The target is a bacterial deaminase: MTLTQILTDRAPRPMGPYSQAVRLGDMIFVSGQLPLDERGNLIGSGDIRIQTKAVLENLGTILKEAGSSLEKVAKTTVFLANLDDFVAMNEVYAHMFSSPYPARSTVEVSRFPGHILIEIDCIALA

The starting binder is a nanobody: QVQLVESGGGSVQAGGSLRLSCAASGVTISDYEMGWFRQAPGKQREFVAAINAADGTTYYADSVKGRFTITRDNAKNTMYLQMDSLKPEDTAVYYCNAVRIDSSGRFLDYWGQGTQVTVSS

Backbone model:
């Protein structure tokens, strides 16, 4: 098996030594998404609900480029700046997925740059 | 050298008003996502307000919506926070923040030293 790069200009481009996503066989691994538009501008500074939606939309856009969708996500990892945002994040998250829901980890990180509250990565079926 | 210097803090009775200033040097604030954060003793630092670099859209924490107003004056390279209808729970150290992602993907994330706001009941 070989890794195939997935890249779309409709989501934030990689700004370092990583792929936006890679496909390995039947699985797609998507890099952690920040609440940025396709030009790299912050969306919803300080608003967890706006940022969660933006991050999940970025995941969806990247998955669509790979021929997949949020409906095929098997696993997410949610990184929060503050666990007090869990309920508000979860309300938005619940509307973006349906049963069977992805497996999920949610953790608080020590720091994001000041206005960023959330990052999410995922693994999806191709 | 980048410096963000907050001023305008102080003590005020509940219902009163204060205006905070964040004077910046070493950066042009119109290139940065500018924001205010606050930290009460024993609590995590929390978001208060921000102004988006690209389109000037303002964002507010739910606890301050309708009471606080963030503005910037690009000619003076200064950001402001007008705080009206102050409550004791607004008591905190208030920090100015400037963040930007540069063309190499590096986060530029600068903080001021903070200014104390105390609201007595």

The site is made of target loops, including M15, L34, L36, N41 to G46, N82 and P113 to I116. Numbering runs sequentially along each chain, without an antibody scheme. All structures and binding effects here are computed, not measured.

Problem: Binder E33, in CDR1, rests on target L42 and H115 and hydrogen-bonds to S45, while binder S104, in CDR3, grazes target M15. What does E33P/S104D do?

Solution: It underperforms in silico. No reliable pose emerges, so we can only suspect that proline distorts CDR1.

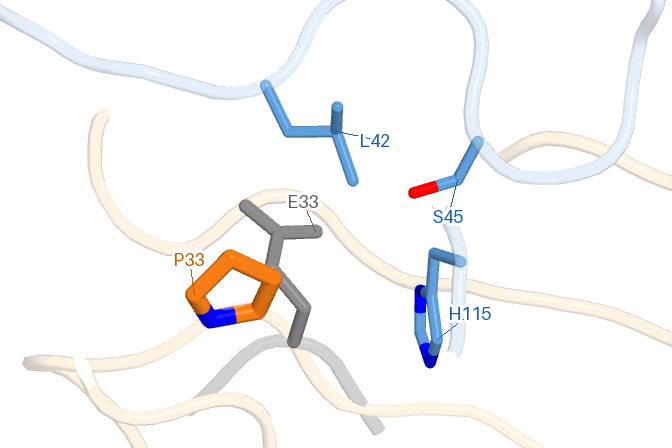
E33P near target L42, S45 and H115, with the old side chain gray, the new one orange and the target blue. Only one of the repeated predictions is pictured each time, with dashes for its possible hydrogen bonds; only those that persist from model to model count as bonds in the text.

Problem: Binder D109, in CDR3, lies against target P113. What if it changes along with the same E33, in E33T/D109E?

Solution: Predicted affinity is higher, and this becomes the parent sequence. Binder T33 keeps only target L42, while binder E109 retains target P113 and adds a hydrogen bond to the G114 backbone. Glutamate's reach may help, though neither mutation is isolated.

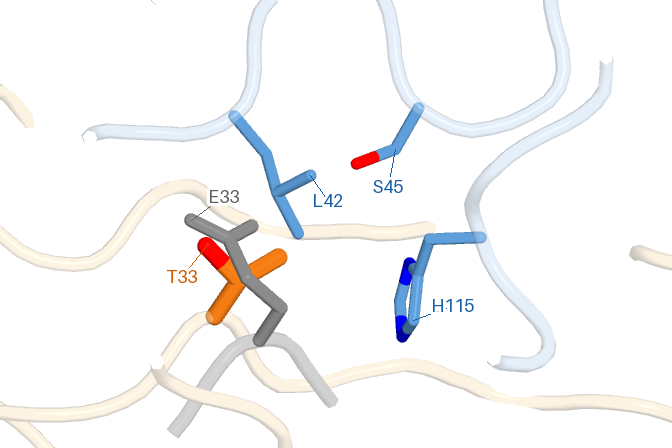
E33T beside target L42, S45 and H115.

Problem: Binder Y59, in CDR2, covers target G44, S45 and I50 and hydrogen-bonds to the G44 backbone. Binder V99, in CDR3, meets target H115. How does Y59N/V99P fare?

Solution: Computed binding goes down sharply, with no dependable pose. Losing the aromatic ring or constraining CDR3 could each be responsible.

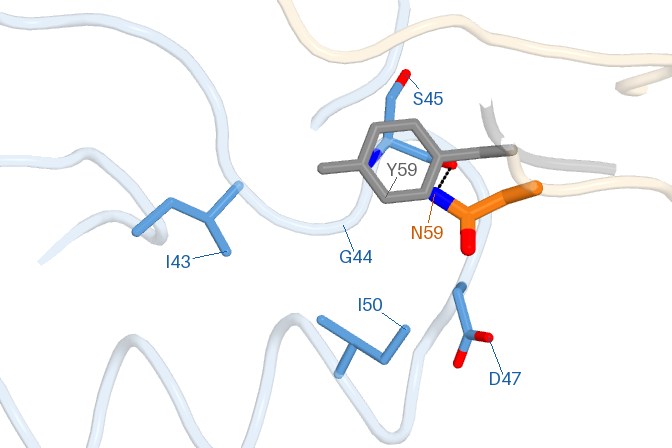
Y59N with target G44, S45 and I50.

Problem: Binder M34, in CDR1, brushes target H115, and binder F107, in CDR3, nestles among target L34, P113 and I116. What about M34H/F107L?

Solution: The pair is predicted to be very harmful. Binder L107 reaches only target P113, suggesting leucine cannot span this hydrophobic patch. Binder H34 stays marginal, but may disturb the nanobody's core.

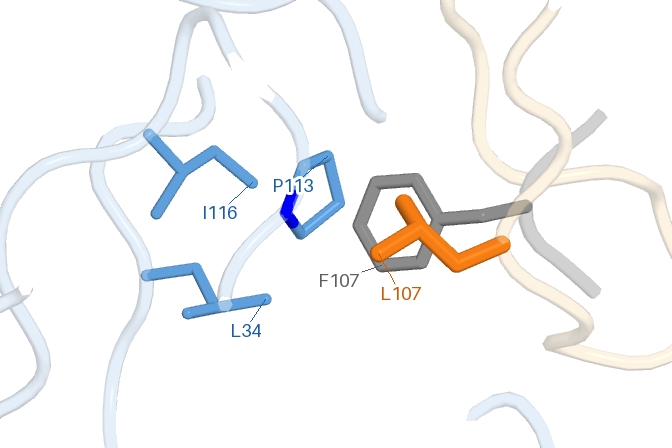
F107L among target L34, P113 and I116.

Problem: Binder T33 touches target L42, and binder D102, in CDR3, skims target M15. What follows from T33H/D102Y?

Solution: Predicted affinity is lower. Binder H33 contacts target N41 and L42, binder V99 picks up target P113, and binder Y102 finds no steady partner. These contacts do not explain the decline.

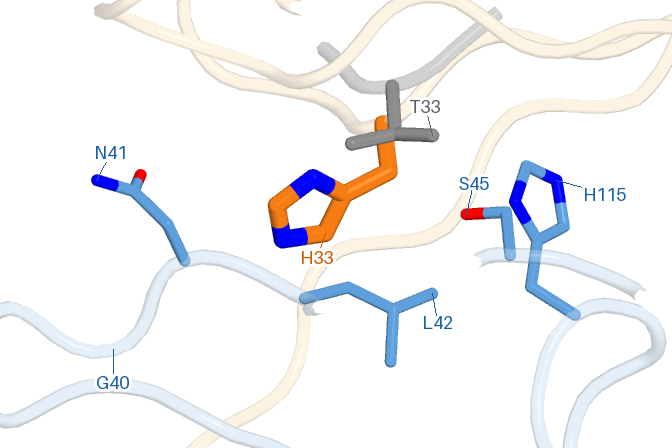
T33H near target N41, L42 and H115.

Problem: With binder T33 on target L42 and binder S104 at the edge of target M15, how does T33R/S104Y compare?

Solution: It underperforms badly in silico and cannot be placed with confidence. Either bulky newcomer might crowd the interface.

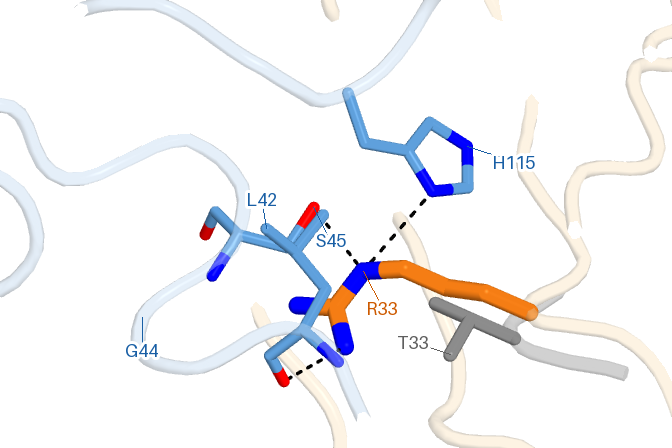
T33R beside target L42, S45 and H115.

Problem: Binder N52, in CDR2, hydrogen-bonds to the target L42 backbone, and binder N97, in CDR3, to target H115. What does N52D/N97F do?

Solution: Predicted affinity is far lower, and the pose is uncertain. Lost hydrogen bonds are a plausible cause, since neither new side chain can donate one as asparagine does.

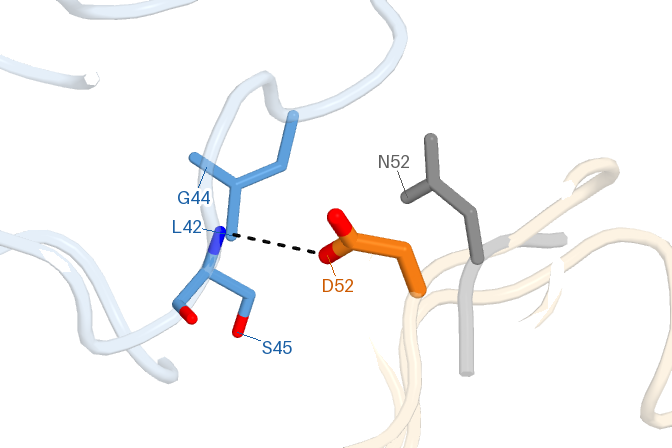
N52D with target L42, G44 and S45.

Problem: Binder M34 hardly reaches target H115, while binder E109 holds target P113 and the G114 backbone. What happens with M34T/E109P?

Solution: Computed binding falls steeply, leaving no trustworthy pose. Proline cannot supply glutamate's hydrogen bond, and either mutation might alter the binder's fold.

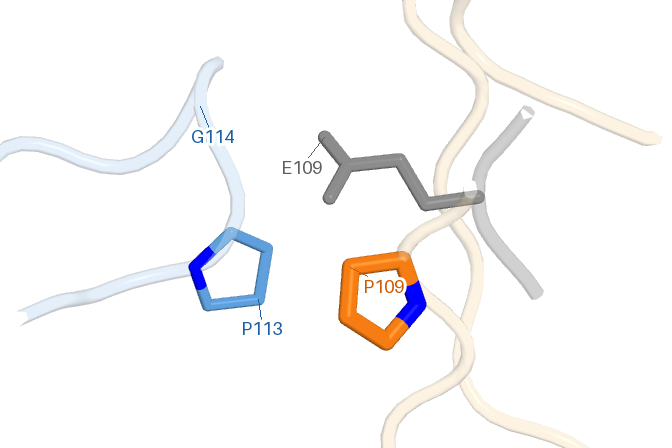
E109P next to target P113 and G114.

Problem: Binder V99 leans on target H115, and binder S104 grazes target M15. How does V99F/S104D fare?

Solution: It outperforms the parent sequence in silico and replaces it. Binder F99 spreads across target L42, P113, H115 and I116, although binder T33 loses target L42. Binder D104 remains peripheral, so the likelier contributor is the ring filling space that valine leaves open.

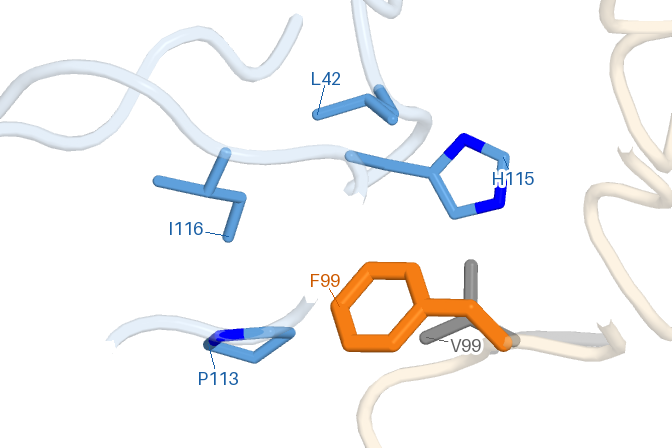
V99F among target L42, P113, H115 and I116.

Problem: Binder Y59 lies over target G44 and S45, bonded to the G44 backbone. Binder G105, in CDR3, brushes target M15. What about Y59N/G105Y?

Solution: Predicted affinity is much lower. Binder Y105 settles against target M15, but binder N59 loses the hydrogen bond and nearly leaves the loop. Both designs containing Y59N suffer, suggesting asparagine is too short.

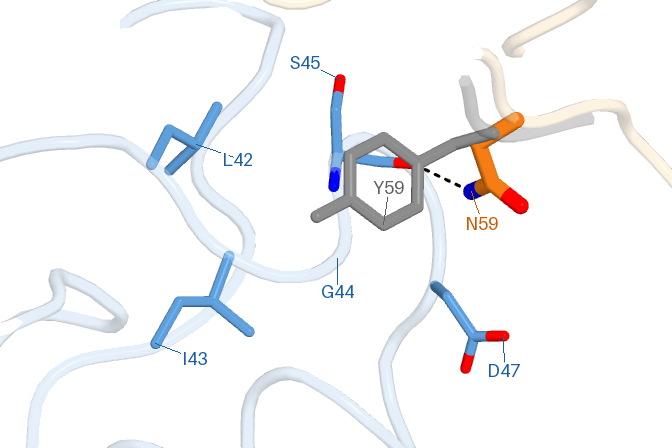
Y59N along target I43, G44 and S45.

Problem: Binder D31, in CDR1, has no stable target contact, and binder D102 only skims target M15. What does D31T/D102N change?

Solution: Computed binding goes up, giving a new parent sequence. Binder T31 and N102 are as detached as their predecessors, so contacts offer no explanation. Reduced negative charge is one possibility.

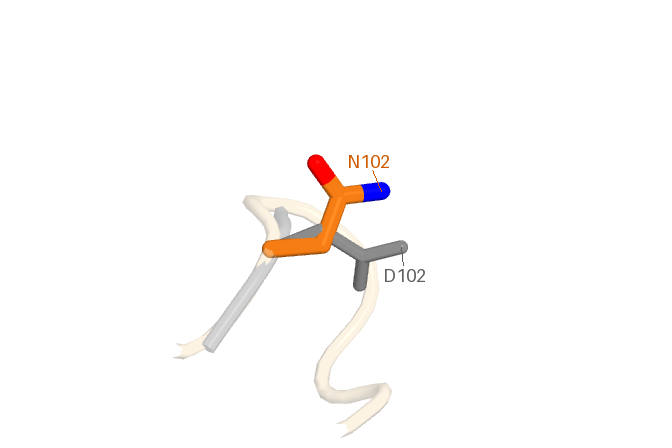
D102N, with no target residue near enough to draw.

Problem: Binder T33 now rests on target H115, and binder E109 still engages target P113 and G114. How does T33D/E109D compare?

Solution: It is predicted to be strongly harmful. Binder D109 preserves the contacts, including the hydrogen bond, while binder D33 only grazes target L42, S45 and H115. Binder Y59 gains target I50 and binder D62 forms a salt bridge with target R49, apparently without compensating. Charge at position 33 is the likelier culprit.

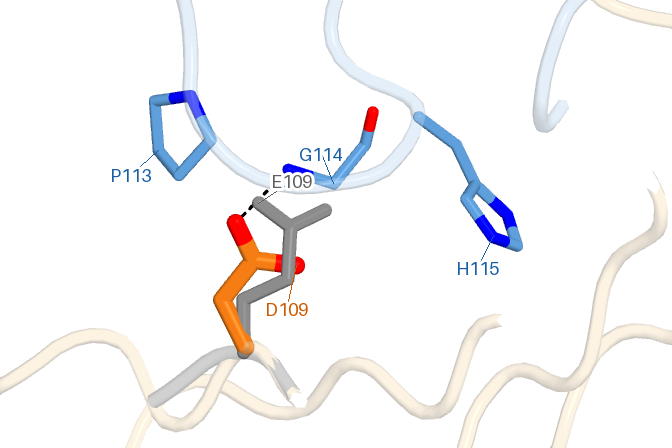
E109D beside target P113, G114 and H115.

Problem: Binder A54, in CDR2, lightly touches target N41, and binder F99 presses on target P113, H115 and I116. What follows from A54S/F99S?

Solution: Computed binding drops a long way. Binder S54 hydrogen-bonds to target N41 and binder Y59 gains target I50, but binder S99 scarcely reaches target H115, and binder I101 loses target M15. The missing hydrophobic packing probably outweighs the gains.

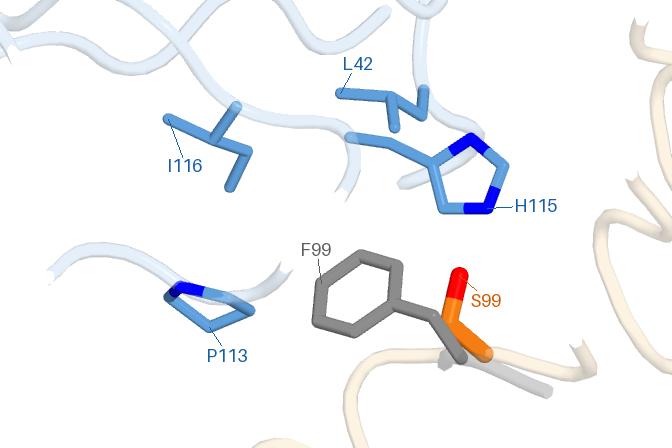
F99S with target P113, H115 and I116.

Problem: Binder A50, in CDR2, brushes target S45 and H115, and binder S103, in CDR3, skirts target M15. What does A50V/S103G do?

Solution: It underperforms heavily in silico. Binder V50 sits more firmly on both neighbours, and nearby CDR2 residues gain contacts with target N41 and L42. However, binder T33, Q44 and I101 lose target H115, N82 and L36, respectively. Valine may tilt the binder, or glycine may loosen CDR3.

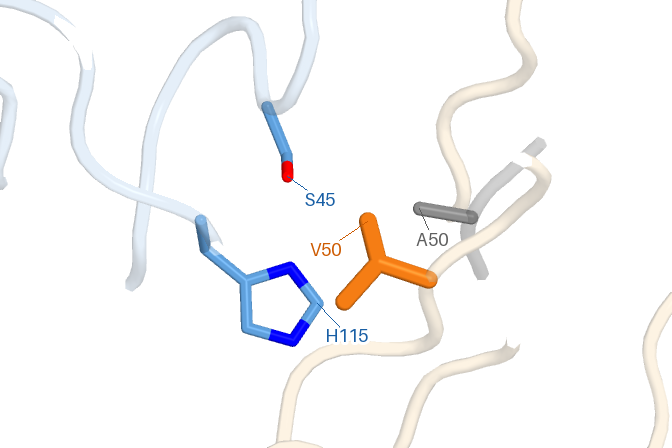
A50V near target S45 and H115.

Problem: Binder F99 spans target P113, H115 and I116, while binder G105 grazes target M15. How does F99I/G105S fare?

Solution: Predicted affinity is far lower. Binder I99 keeps only target H115, which binder T33 loses, and binder S105 stays marginal. A branched side chain seems unable to match the ring's reach, though losing glycine may also matter.

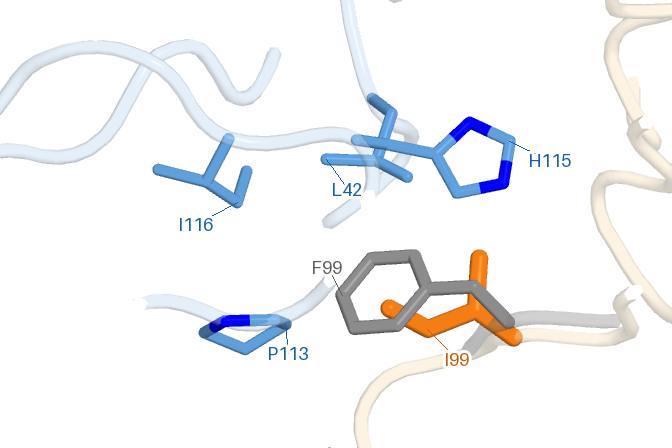
F99I among target P113, H115 and I116.

The best design carries D31T/E33T/V99F/D102N/S104D/D109E, has a confidently modelled interface and far outperforms the start in silico: QVQLVESGGGSVQAGGSLRLSCAASGVTISTYTMGWFRQAPGKQREFVAAINAADGTTYYADSVKGRFTITRDNAKNTMYLQMDSLKPEDTAVYYCNAFRINSDGRFLEYWGQGTQVTVSS

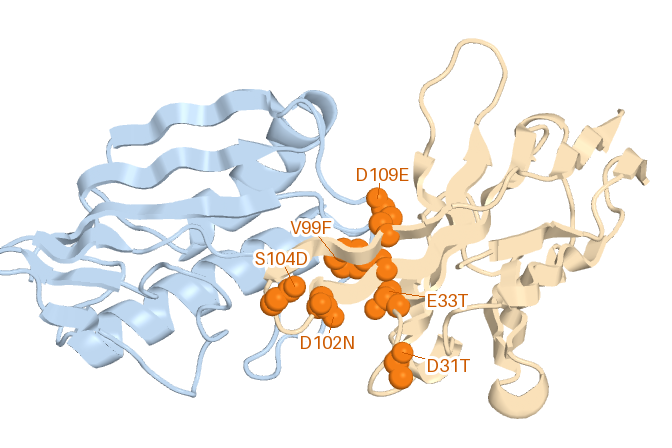
The final complex, with the target pale blue, the binder pale orange and the mutated side chains as orange spheres.

What does this target want? Because the mutations come in pairs, each preference is an inference. The predictions favor aromatic rings at binder 99 and 107, against target P113 and I116, and tyrosine at binder 59, along target G44 and S45. They favor keeping the hydrogen bonds of binder N52 and N97, an acidic residue at binder 109 for the target G114 backbone, and small, neutral threonine at binder 33. Binder F37, F47 and I101 add hydrophobic packing and binder Q44 bonds to target N82, though none of these is varied.

The predictions disfavor proline at binder 33, 99 or 109, charge or bulk at 33, smaller replacements for the rings, and possibly enlarging binder A50. New contacts at the rim are not expected to repay the loss of central packing.